Researcher: The target is 5-carboxymethyl-2-hydroxymuconate Delta-isomerase from Saezia sanguinis: MPQVIVEYSNNLVSHKAFEPAKLVKAINQVLLESKVFQENDIKTLAHGNDVFAVGGPHANDKAEQAFIFCKVYILAGRSAEIKQQLKQATMQVLREQVKPVAGLEIQASADINDMERNLFMKETF

The starting minibinder is: HEEEEDDDDLGDEEEEEEEELLFFLASQLRSLQSEIAWIMRWIEALREALPEAAGKDPERVRRLAQALARAYERLEEAYREYPEVMAEYRALAQ

Predicted complex (target, then binder):
């Protein structure tokens, strides 16, 4: 633990706004640097989405819409300070990795999700 | 002259709460600064794209101008928020 899921709209890659392989490595690196987790426990995946909608039916009238959101799942019990640090570090990775694109409005978000310790199970096969 | 230590758990909890709030406010300030920097890069990209579209693609010019207006609106919101957070930080840190 942690387990990280990144969801993004594929137009970010089409516009060359970021590189998914580079992003997942950067997320693992900042989580390792937090010194809260064991290196081998950190897993990040990213999903590109071809079918998506941002906002209402007129959102694209002003600009092409894009999103990237990062959900970080950790075992419950970390302090509010640690969770705030993880949230800010994750968002900072998004700001560093995702380039602005003139014709694209990009919404980025990161959140930290506690998992119940007695409902989580991990095994190496 | 030795000062008596605070032996009240309530006093320790209040000091920890203030330190946590100071930390959160400082984090918020750094986040706003980083957001402002990103928006400024977005504005730069928009300004570079406008001349390329000019005279060739009127719909793209319109969309870029609207995006630029939204980018400036976002920048103004961040600039309005930053001094408010800074004031809270300074008041607590005194």
């Amino acid at each position: 633990m942690p387990q990280v899921i990144v969801e993004y709209s594929n137009n970010l890659v089409s516009h060359k706004a970021f590189e998914p392989a580079k992003l997942v490595k950067a997320i693992n690196q900042v989580l390792l640097e937090s010194k809260v987790f064991q290196e081998n426990d950190i897993k990040t995946l990213a999903h590109g989405n071809d079918v998506f909608a941002v906002g209402g039916p007129h959102a694209n009238d002003k600009a092409e819409q894009a999103f990237i959101f990062c959900k970080v799942y950790i075992l419950a019990g970390r302090s509010a300070e640690i969770k705030q640090q993880l949230k800010q570090a994750t968002m900072q990775v998004l700001r560093e990795q995702v380039k602005p694109v003139a014709g694209l409005e990009i919404q980025a978000s990161a959140d930290i999700n506690d998992m119940e310790r007695n409902l989580f199970m991990k095994e190496t096969f | 002259h030795e000062e008596e230590e605070d032996d009240d758990d309530l006093g320790d909890e209040e000091e920890e709460e203030e330190e946590e709030l100071l930390f959160f406010l400082a984090s918020q300030l750094r986040s706003l600064q980083s957001e402002i920097a990103w928006i400024m890069r977005w504005i730069e990209a928009l300004r570079e794209a406008l001349p390329e579209a000019a005279g060739k693609d009127p719909e793209r010019v319109r969309r870029l101008a609207q995006a630029l207006a939204r980018a400036y609106e976002r920048l103004e919101e961040a600039y309005r928020e930053y001094p408010e957070v800074m004031a809270e930080y300074r008041a607590l840190a005194q």

Modeller: All structures and effects described here are computed predictions, and real binding may differ.

Researcher: Estimate whether Ala67Ser in the binder improves, impairs or maintains binding.

Modeller: It likely improves binding. Ala67, on the binder's second helix, has no lasting contact with the target. Serine adds a hydroxyl that hydrogen-bonds to the target's Glu105, which probably explains the gain. This variant becomes the baseline.

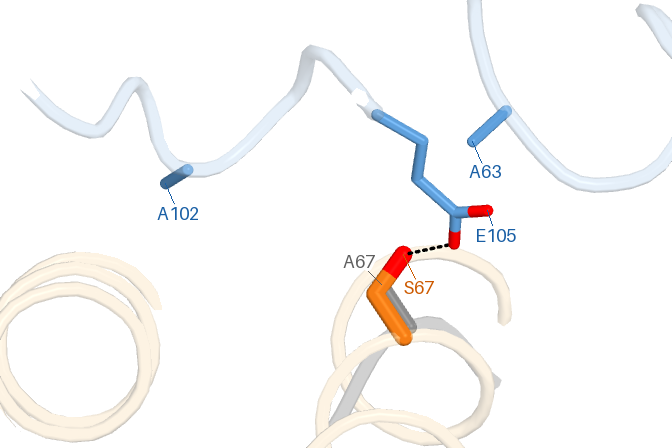
Ala67Ser near the target's Ala63, Ala102 and Glu105, with the old side chain gray, the new one orange and target residues blue. Throughout, dashed lines are the polar contacts of just the one model drawn; a bond that most other predictions lack is treated as absent in the text.

Researcher: Would you expect Asp8Ser + Trp42Met to loosen the binder's hold?

Modeller: Yes, the predicted hold is far looser, with no reliable placement on the target. In the first helix, Asp8 makes no stable contact, while Trp42 rests against the target's Pro100 and Glu105. Losing that broad ring may matter, though the edits aren't separated. Both are dropped.

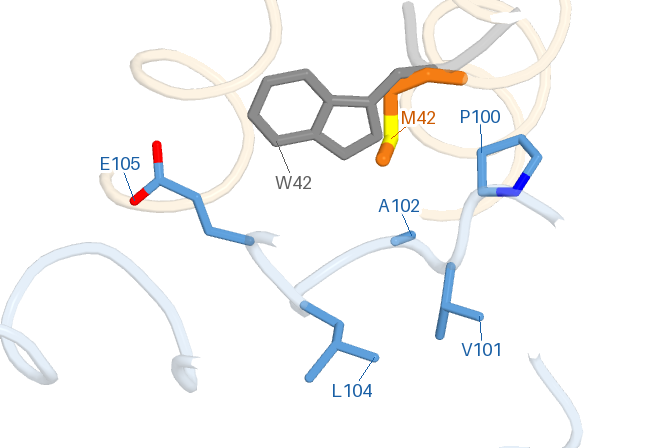
Trp42Met beside the target's Pro100 and Glu105.

Researcher: How does Glu20Ile + Ser27Val + Ser34Gly + Ala45Val compare with the baseline?

Modeller: It is predicted to bind more tightly. Along the first helix, Ile20 gains contact with the target's Glu81, Val27 firms up a faint contact with Gln88, and Val45 covers Pro100 and Val101 as well as the Ala102 that alanine reached. The added nonpolar packing seems to outweigh losing Ser34's hydrogen bond to the target's Gln92. All four edits carry forward.

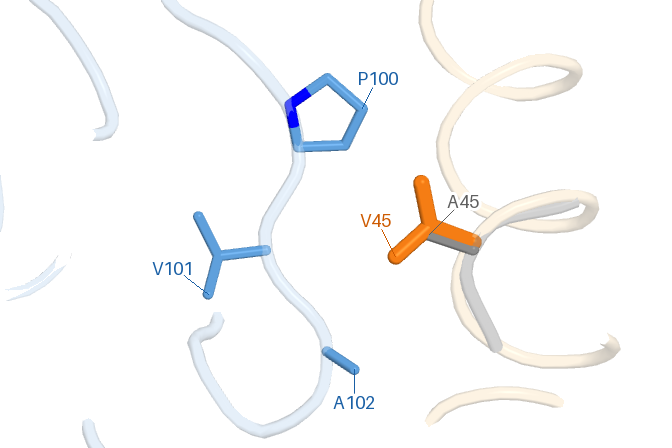
Ala45Val with the target's Pro100, Val101 and Ala102.

Researcher: Characterise the outcome of Arg30Tyr + Ser31Gln + Leu46Ala.

Modeller: Severely impaired binding is predicted, and the complex is uncertain. In the baseline, Arg30 grazes the target's Gln88, Ser31 hydrogen-bonds to its Arg95, and Leu46 lies against its loop residue Ala102. Larger side chains may crowd the target's helix while alanine leaves a gap at the loop. The baseline stays.

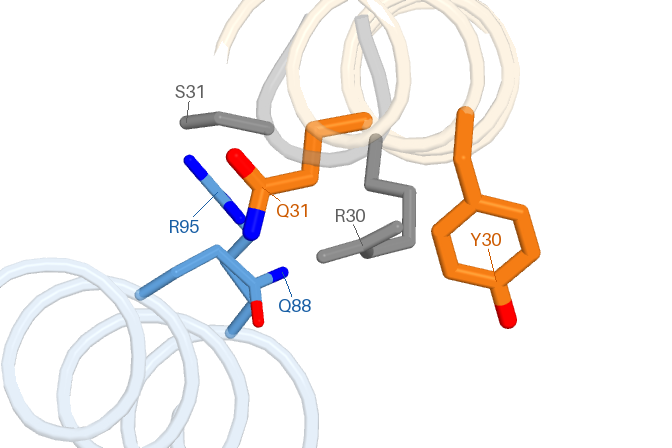
Ser31Gln and Arg30Tyr, laid onto the earlier pose, near the target's Gln88 and Arg95.

Researcher: Is Phe23Thr + Arg30Ala likely to improve, impair or maintain binding?

Modeller: Likely improve. Thr23 keeps phenylalanine's contact with the target's Glu81 but gives up Gln85, while Ala30 nestles against Gln88, which arginine only brushed. The binder's Val27 also reaches the target's Gln84, and its Trp38 meets Ile106. Smaller side chains may let the helices sit together better. This is the new baseline.

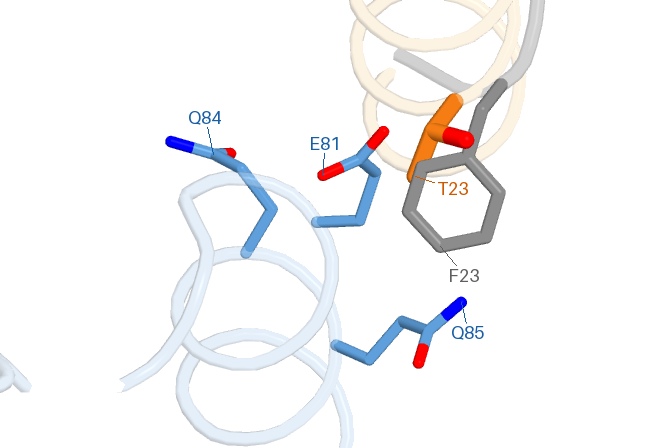
Phe23Thr beside the target's Glu81, Gln84 and Gln85.

Researcher: Would Ser31Asp + Glu35Ser + Arg63Ile loosen the hold?

Modeller: No, it is expected to tighten. Asp31 keeps a backbone hydrogen bond to the target's Arg95 and adds a salt bridge, as suits a carboxylate facing arginine. Position 35 skims Arg95 either way. On the second helix, Ile63 trades a hydrogen bond to the backbone of the target's Asp61 for nonpolar contact with its Ala63. The edits share the credit and are all kept.

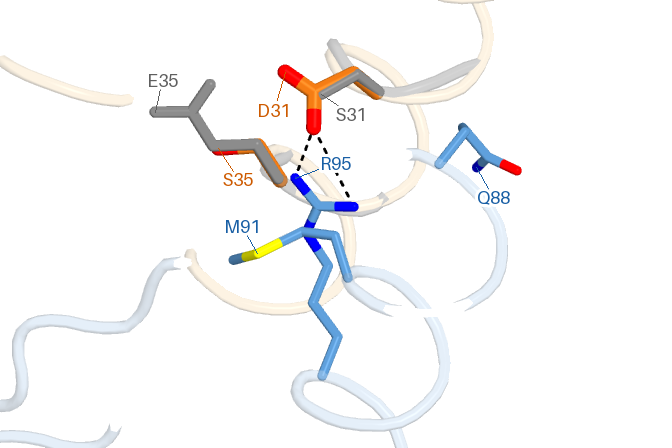
Ser31Asp and Glu35Ser near the target's Gln88, Met91 and Arg95.

Researcher: Describe how Leu46Arg + Arg62Leu binds relative to the baseline.

Modeller: Much more weakly, by prediction, with no dependable docking. The binder's Arg62 only grazes the target's Asp61, so I suspect position 46, where a long, charged side chain replaces leucine against the nonpolar Ala102. Neither edit is kept.

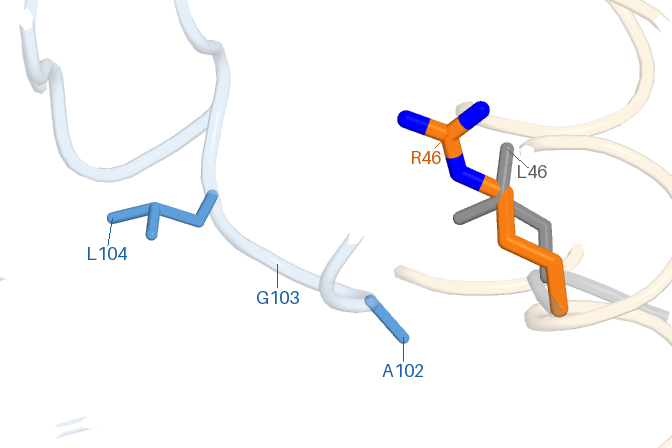
Leu46Arg by the target's Ala102, Gly103 and Leu104.

Researcher: What is the binding outcome of Phe24Leu?

Modeller: Essentially unchanged binding is predicted. Leucine meets the target's Gln84 more fully than phenylalanine does, and the binder's Val27 picks up Gln85, but these contacts bring no evident benefit. The baseline keeps Phe24.

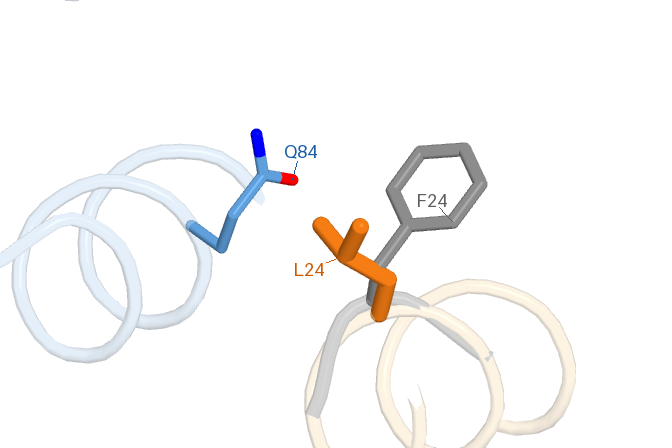
Phe24Leu next to the target's Gln84.

Researcher: Estimate the effect of Phe24Met + Trp42Met + Arg62Pro + Arg70Ile.

Modeller: It likely impairs binding. Met24 meets the target's Gln84, and Met42 keeps Pro100 but exchanges Glu105 for Val101, so methionine there can still support a complex. Ile70 loses arginine's salt bridge to the target's Glu105, although the binder's Arg74 steps in. Proline at 62 may distort the second helix, and neighbouring Ile63 leaves the target's Ala63. The variant is dropped.

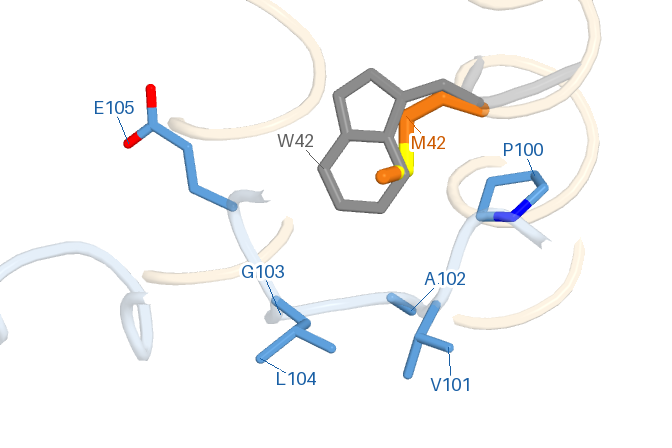
Trp42Met beside the target's stretch from Pro100 to Glu105.

Researcher: Do you expect Phe24His + Arg41Val + Arg62His + Arg70Phe to loosen the hold?

Modeller: Yes, greatly, and the modelled binder sits differently. Positions 24, 41 and 62 lose their light contacts with the target. Phe70 lies against the target's Ala102 and Gly103 instead of pairing with Glu105, so losing that charge pair may contribute. The baseline stands.

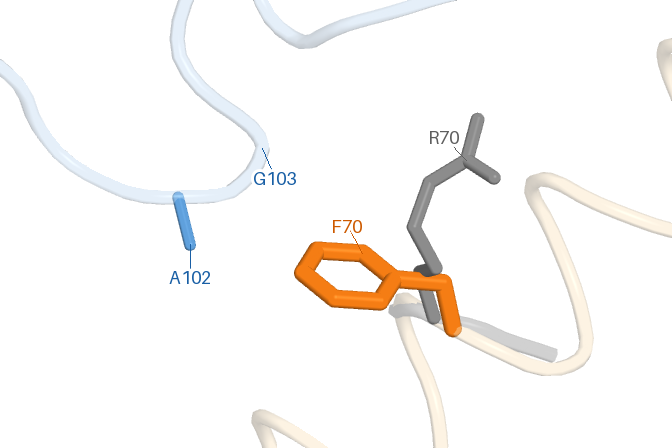
Arg70Phe by the target's Ala102 and Gly103, with the old binder laid onto the new pose.

Researcher: How does Ile36Arg + Leu50Ile + Arg62Glu bind compared with the baseline?

Modeller: About equally well, according to the prediction. Positions 36 and 50 don't engage the target before or after, and Glu62 gives up only a glancing contact with its Asp61. Even charge reversal is tolerated, suggesting that Arg62 contributes little. The edits aren't adopted.

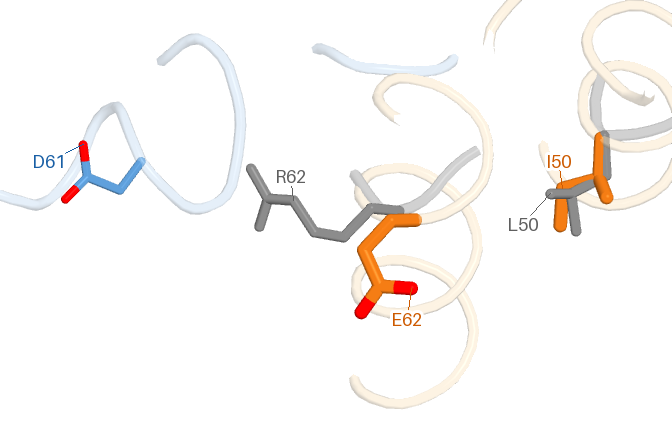
Arg62Glu and Leu50Ile, with the target's Asp61.

Researcher: Characterise Glu18Arg + Gln33Ala.

Modeller: Expected binding is about the same. Neither of these first-helix positions holds a contact with the target in either form, so the baseline stays.

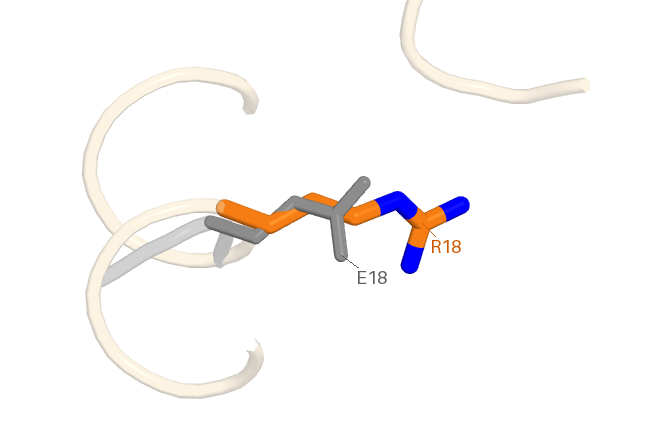
Glu18Arg, with no target residue near enough to draw.

Researcher: Does Ile20Glu + Arg41Tyr + Leu46Ala + Ile63Tyr improve, impair or maintain binding?

Modeller: It likely impairs it severely, leaving the binder's placement unresolved. Ile20Glu puts a negative charge near the target's Glu81, Leu46Ala shrinks a side chain covering its Ala102, and Ile63Tyr adds bulk against its Ala63. Any of these could hurt, while Arg41 has only faint contacts to lose. None carries forward.

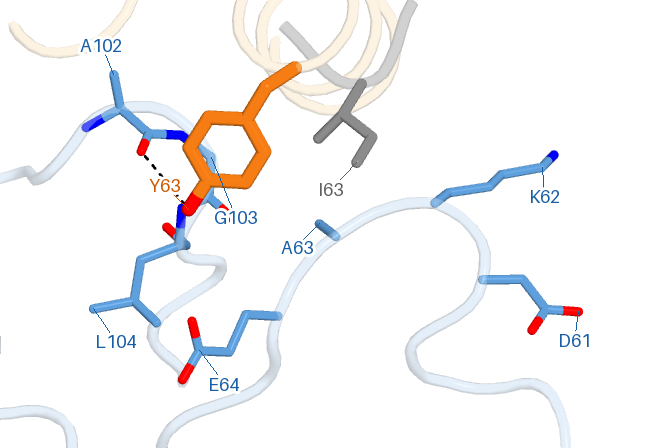
Ile63Tyr near the target's Asp61, Lys62, Ala63 and Ala102.

Researcher: Would Ser35Lys + Arg41Gln + Leu46Phe + Leu64Trp loosen the hold?

Modeller: Yes, it is predicted to loosen. Both leucines touch the target's Ala102; the aromatics extend to Gly103, and Phe46 to Leu104 too. Gln41 still skims the target's Pro100. The wider contact doesn't explain the loss, though the rings may fit awkwardly, or Lys35 may repel the target's Arg95. The baseline is retained.

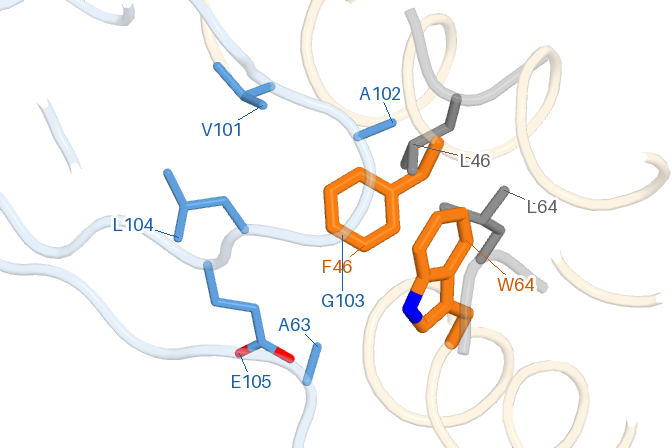
Leu46Phe and Leu64Trp around the target's Ala102, Gly103 and Leu104.

Researcher: Describe how Glu14Ala compares with the baseline.

Modeller: It is modelled as binding much as the baseline does. Neither residue at this early first-helix position engages the target, and Glu14 stays.

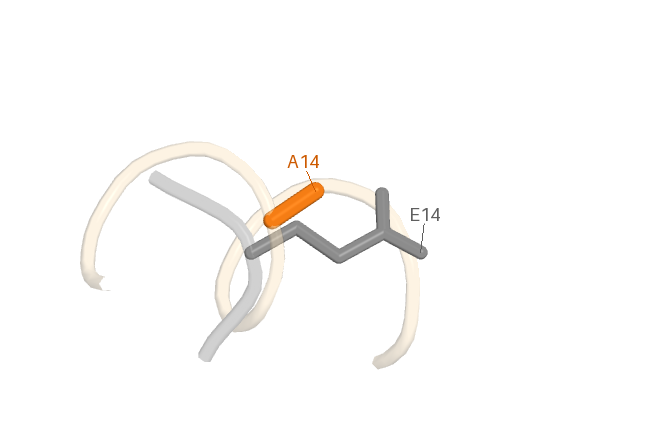
Glu14Ala, with no target residue in range to draw.

Researcher: What outcome do you give Val27Gln + Val45Tyr + Leu46Ile + Leu64Tyr?

Modeller: Greatly impaired binding is predicted, with no trustworthy arrangement of the complex. Val27 fits against the target's Gln84 and Gln88, while Val45, Leu46 and Leu64 gather around its Ala102. The larger, more polar glutamine and tyrosines may disrupt both patches, and isoleucine's effect can't be separated. All are discarded.

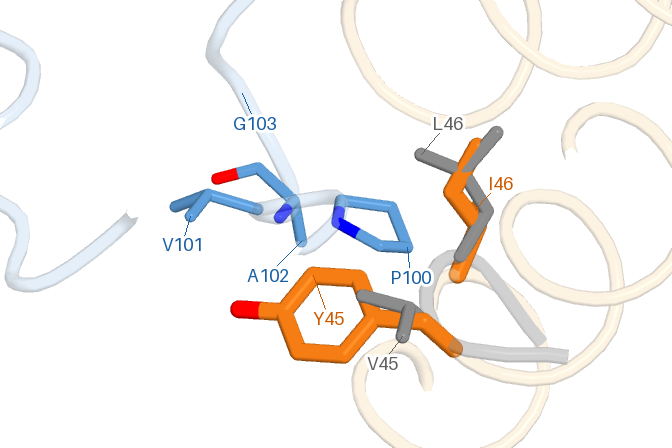
Val45Tyr and Leu46Ile, laid onto the earlier pose, by the target's Pro100 to Gly103.

Researcher: Estimate whether Arg74Lys improves, impairs or maintains binding.

Modeller: It likely maintains binding. The edit preserves a positive charge on the second helix, and neither side chain makes lasting contact with the target. Arg74 stays.

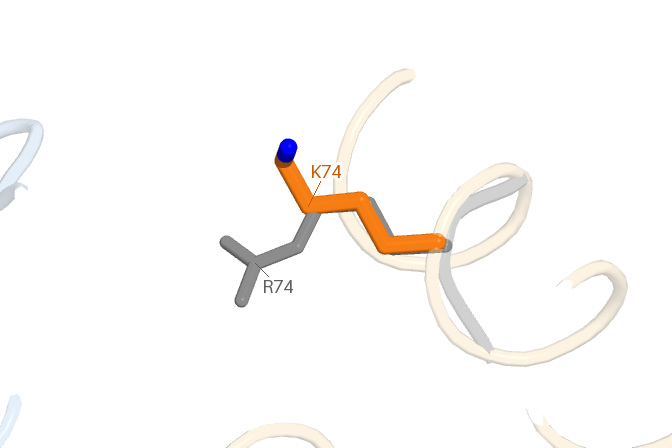
Arg74Lys, with no target residue close enough to show.

Researcher: Would you expect Ala30Gln + Asp31Ser + Trp38Pro + Leu46Ala to loosen the hold?

Modeller: Yes, the expected hold is far weaker, and no convincing complex emerges. Trp38 contacts the target's Arg95, Pro100 and Ile106 and hydrogen-bonds to the backbone of Val98. Proline lacks that reach and may kink the helix. Ser31 cannot form the salt bridge to Arg95, Gln30 may crowd the target's Gln88, and Ala46 offers its Ala102 less surface. The baseline stays.

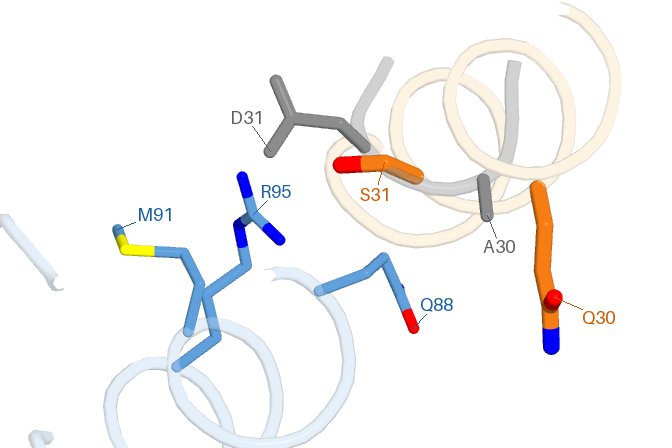
Asp31Ser and Ala30Gln, laid onto the earlier pose, near the target's Gln88, Met91 and Arg95.

Researcher: Which design is best overall?

Modeller: The baseline reached with Ser31Asp + Glu35Ser + Arg63Ile, which has a confidently modelled interface and is predicted to bind far better than the start: HEEEEDDDDLGDEEEEEEEILLTFLAVQLADLQGSIAWIMRWIEVLREALPEAAGKDPERVRILAQSLARAYERLEEAYREYPEVMAEYRALAQ

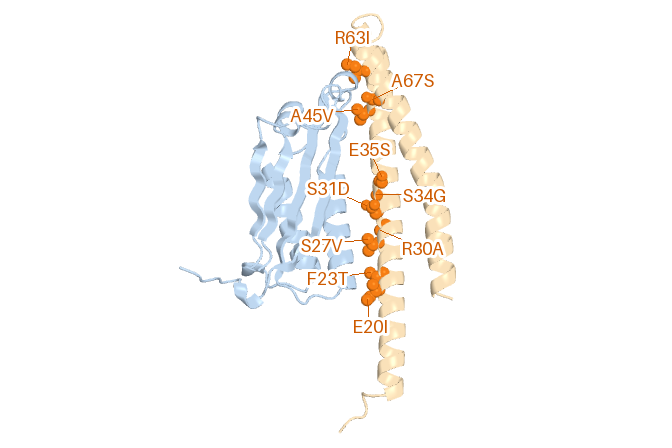
The final complex, with the target pale blue, the binder pale orange and side chains that differ from the start as orange spheres.

Researcher: What does this target want from a binder?

Modeller: The predictions favor compact side chains against the target's helix: Thr23 at Glu81, Val27 at Gln84 and Gln88, and Ala30 at Gln88, followed by an acidic Asp31 to pair with Arg95. They favor the binder's Trp38 and Trp42 around the target's Pro100, aliphatic Val45, Leu46 and Leu64 around its Ala102, and Ile63 against its Ala63. The target's Glu105 suits a hydroxyl from Ser67, the only gain traced to a single edit, and a positive charge from Arg70.

They disfavor bulky or charged replacements around the target's Ala102, proline within the binder's helices, and losing the tryptophans or Arg70. Every variant replacing Leu46 fares worse, though these warnings all rest on combined edits. The binder's Glu19 remains near the target's like-charged Glu81, so further acidity there looks unpromising, and the edits tried away from the interface make little predicted difference.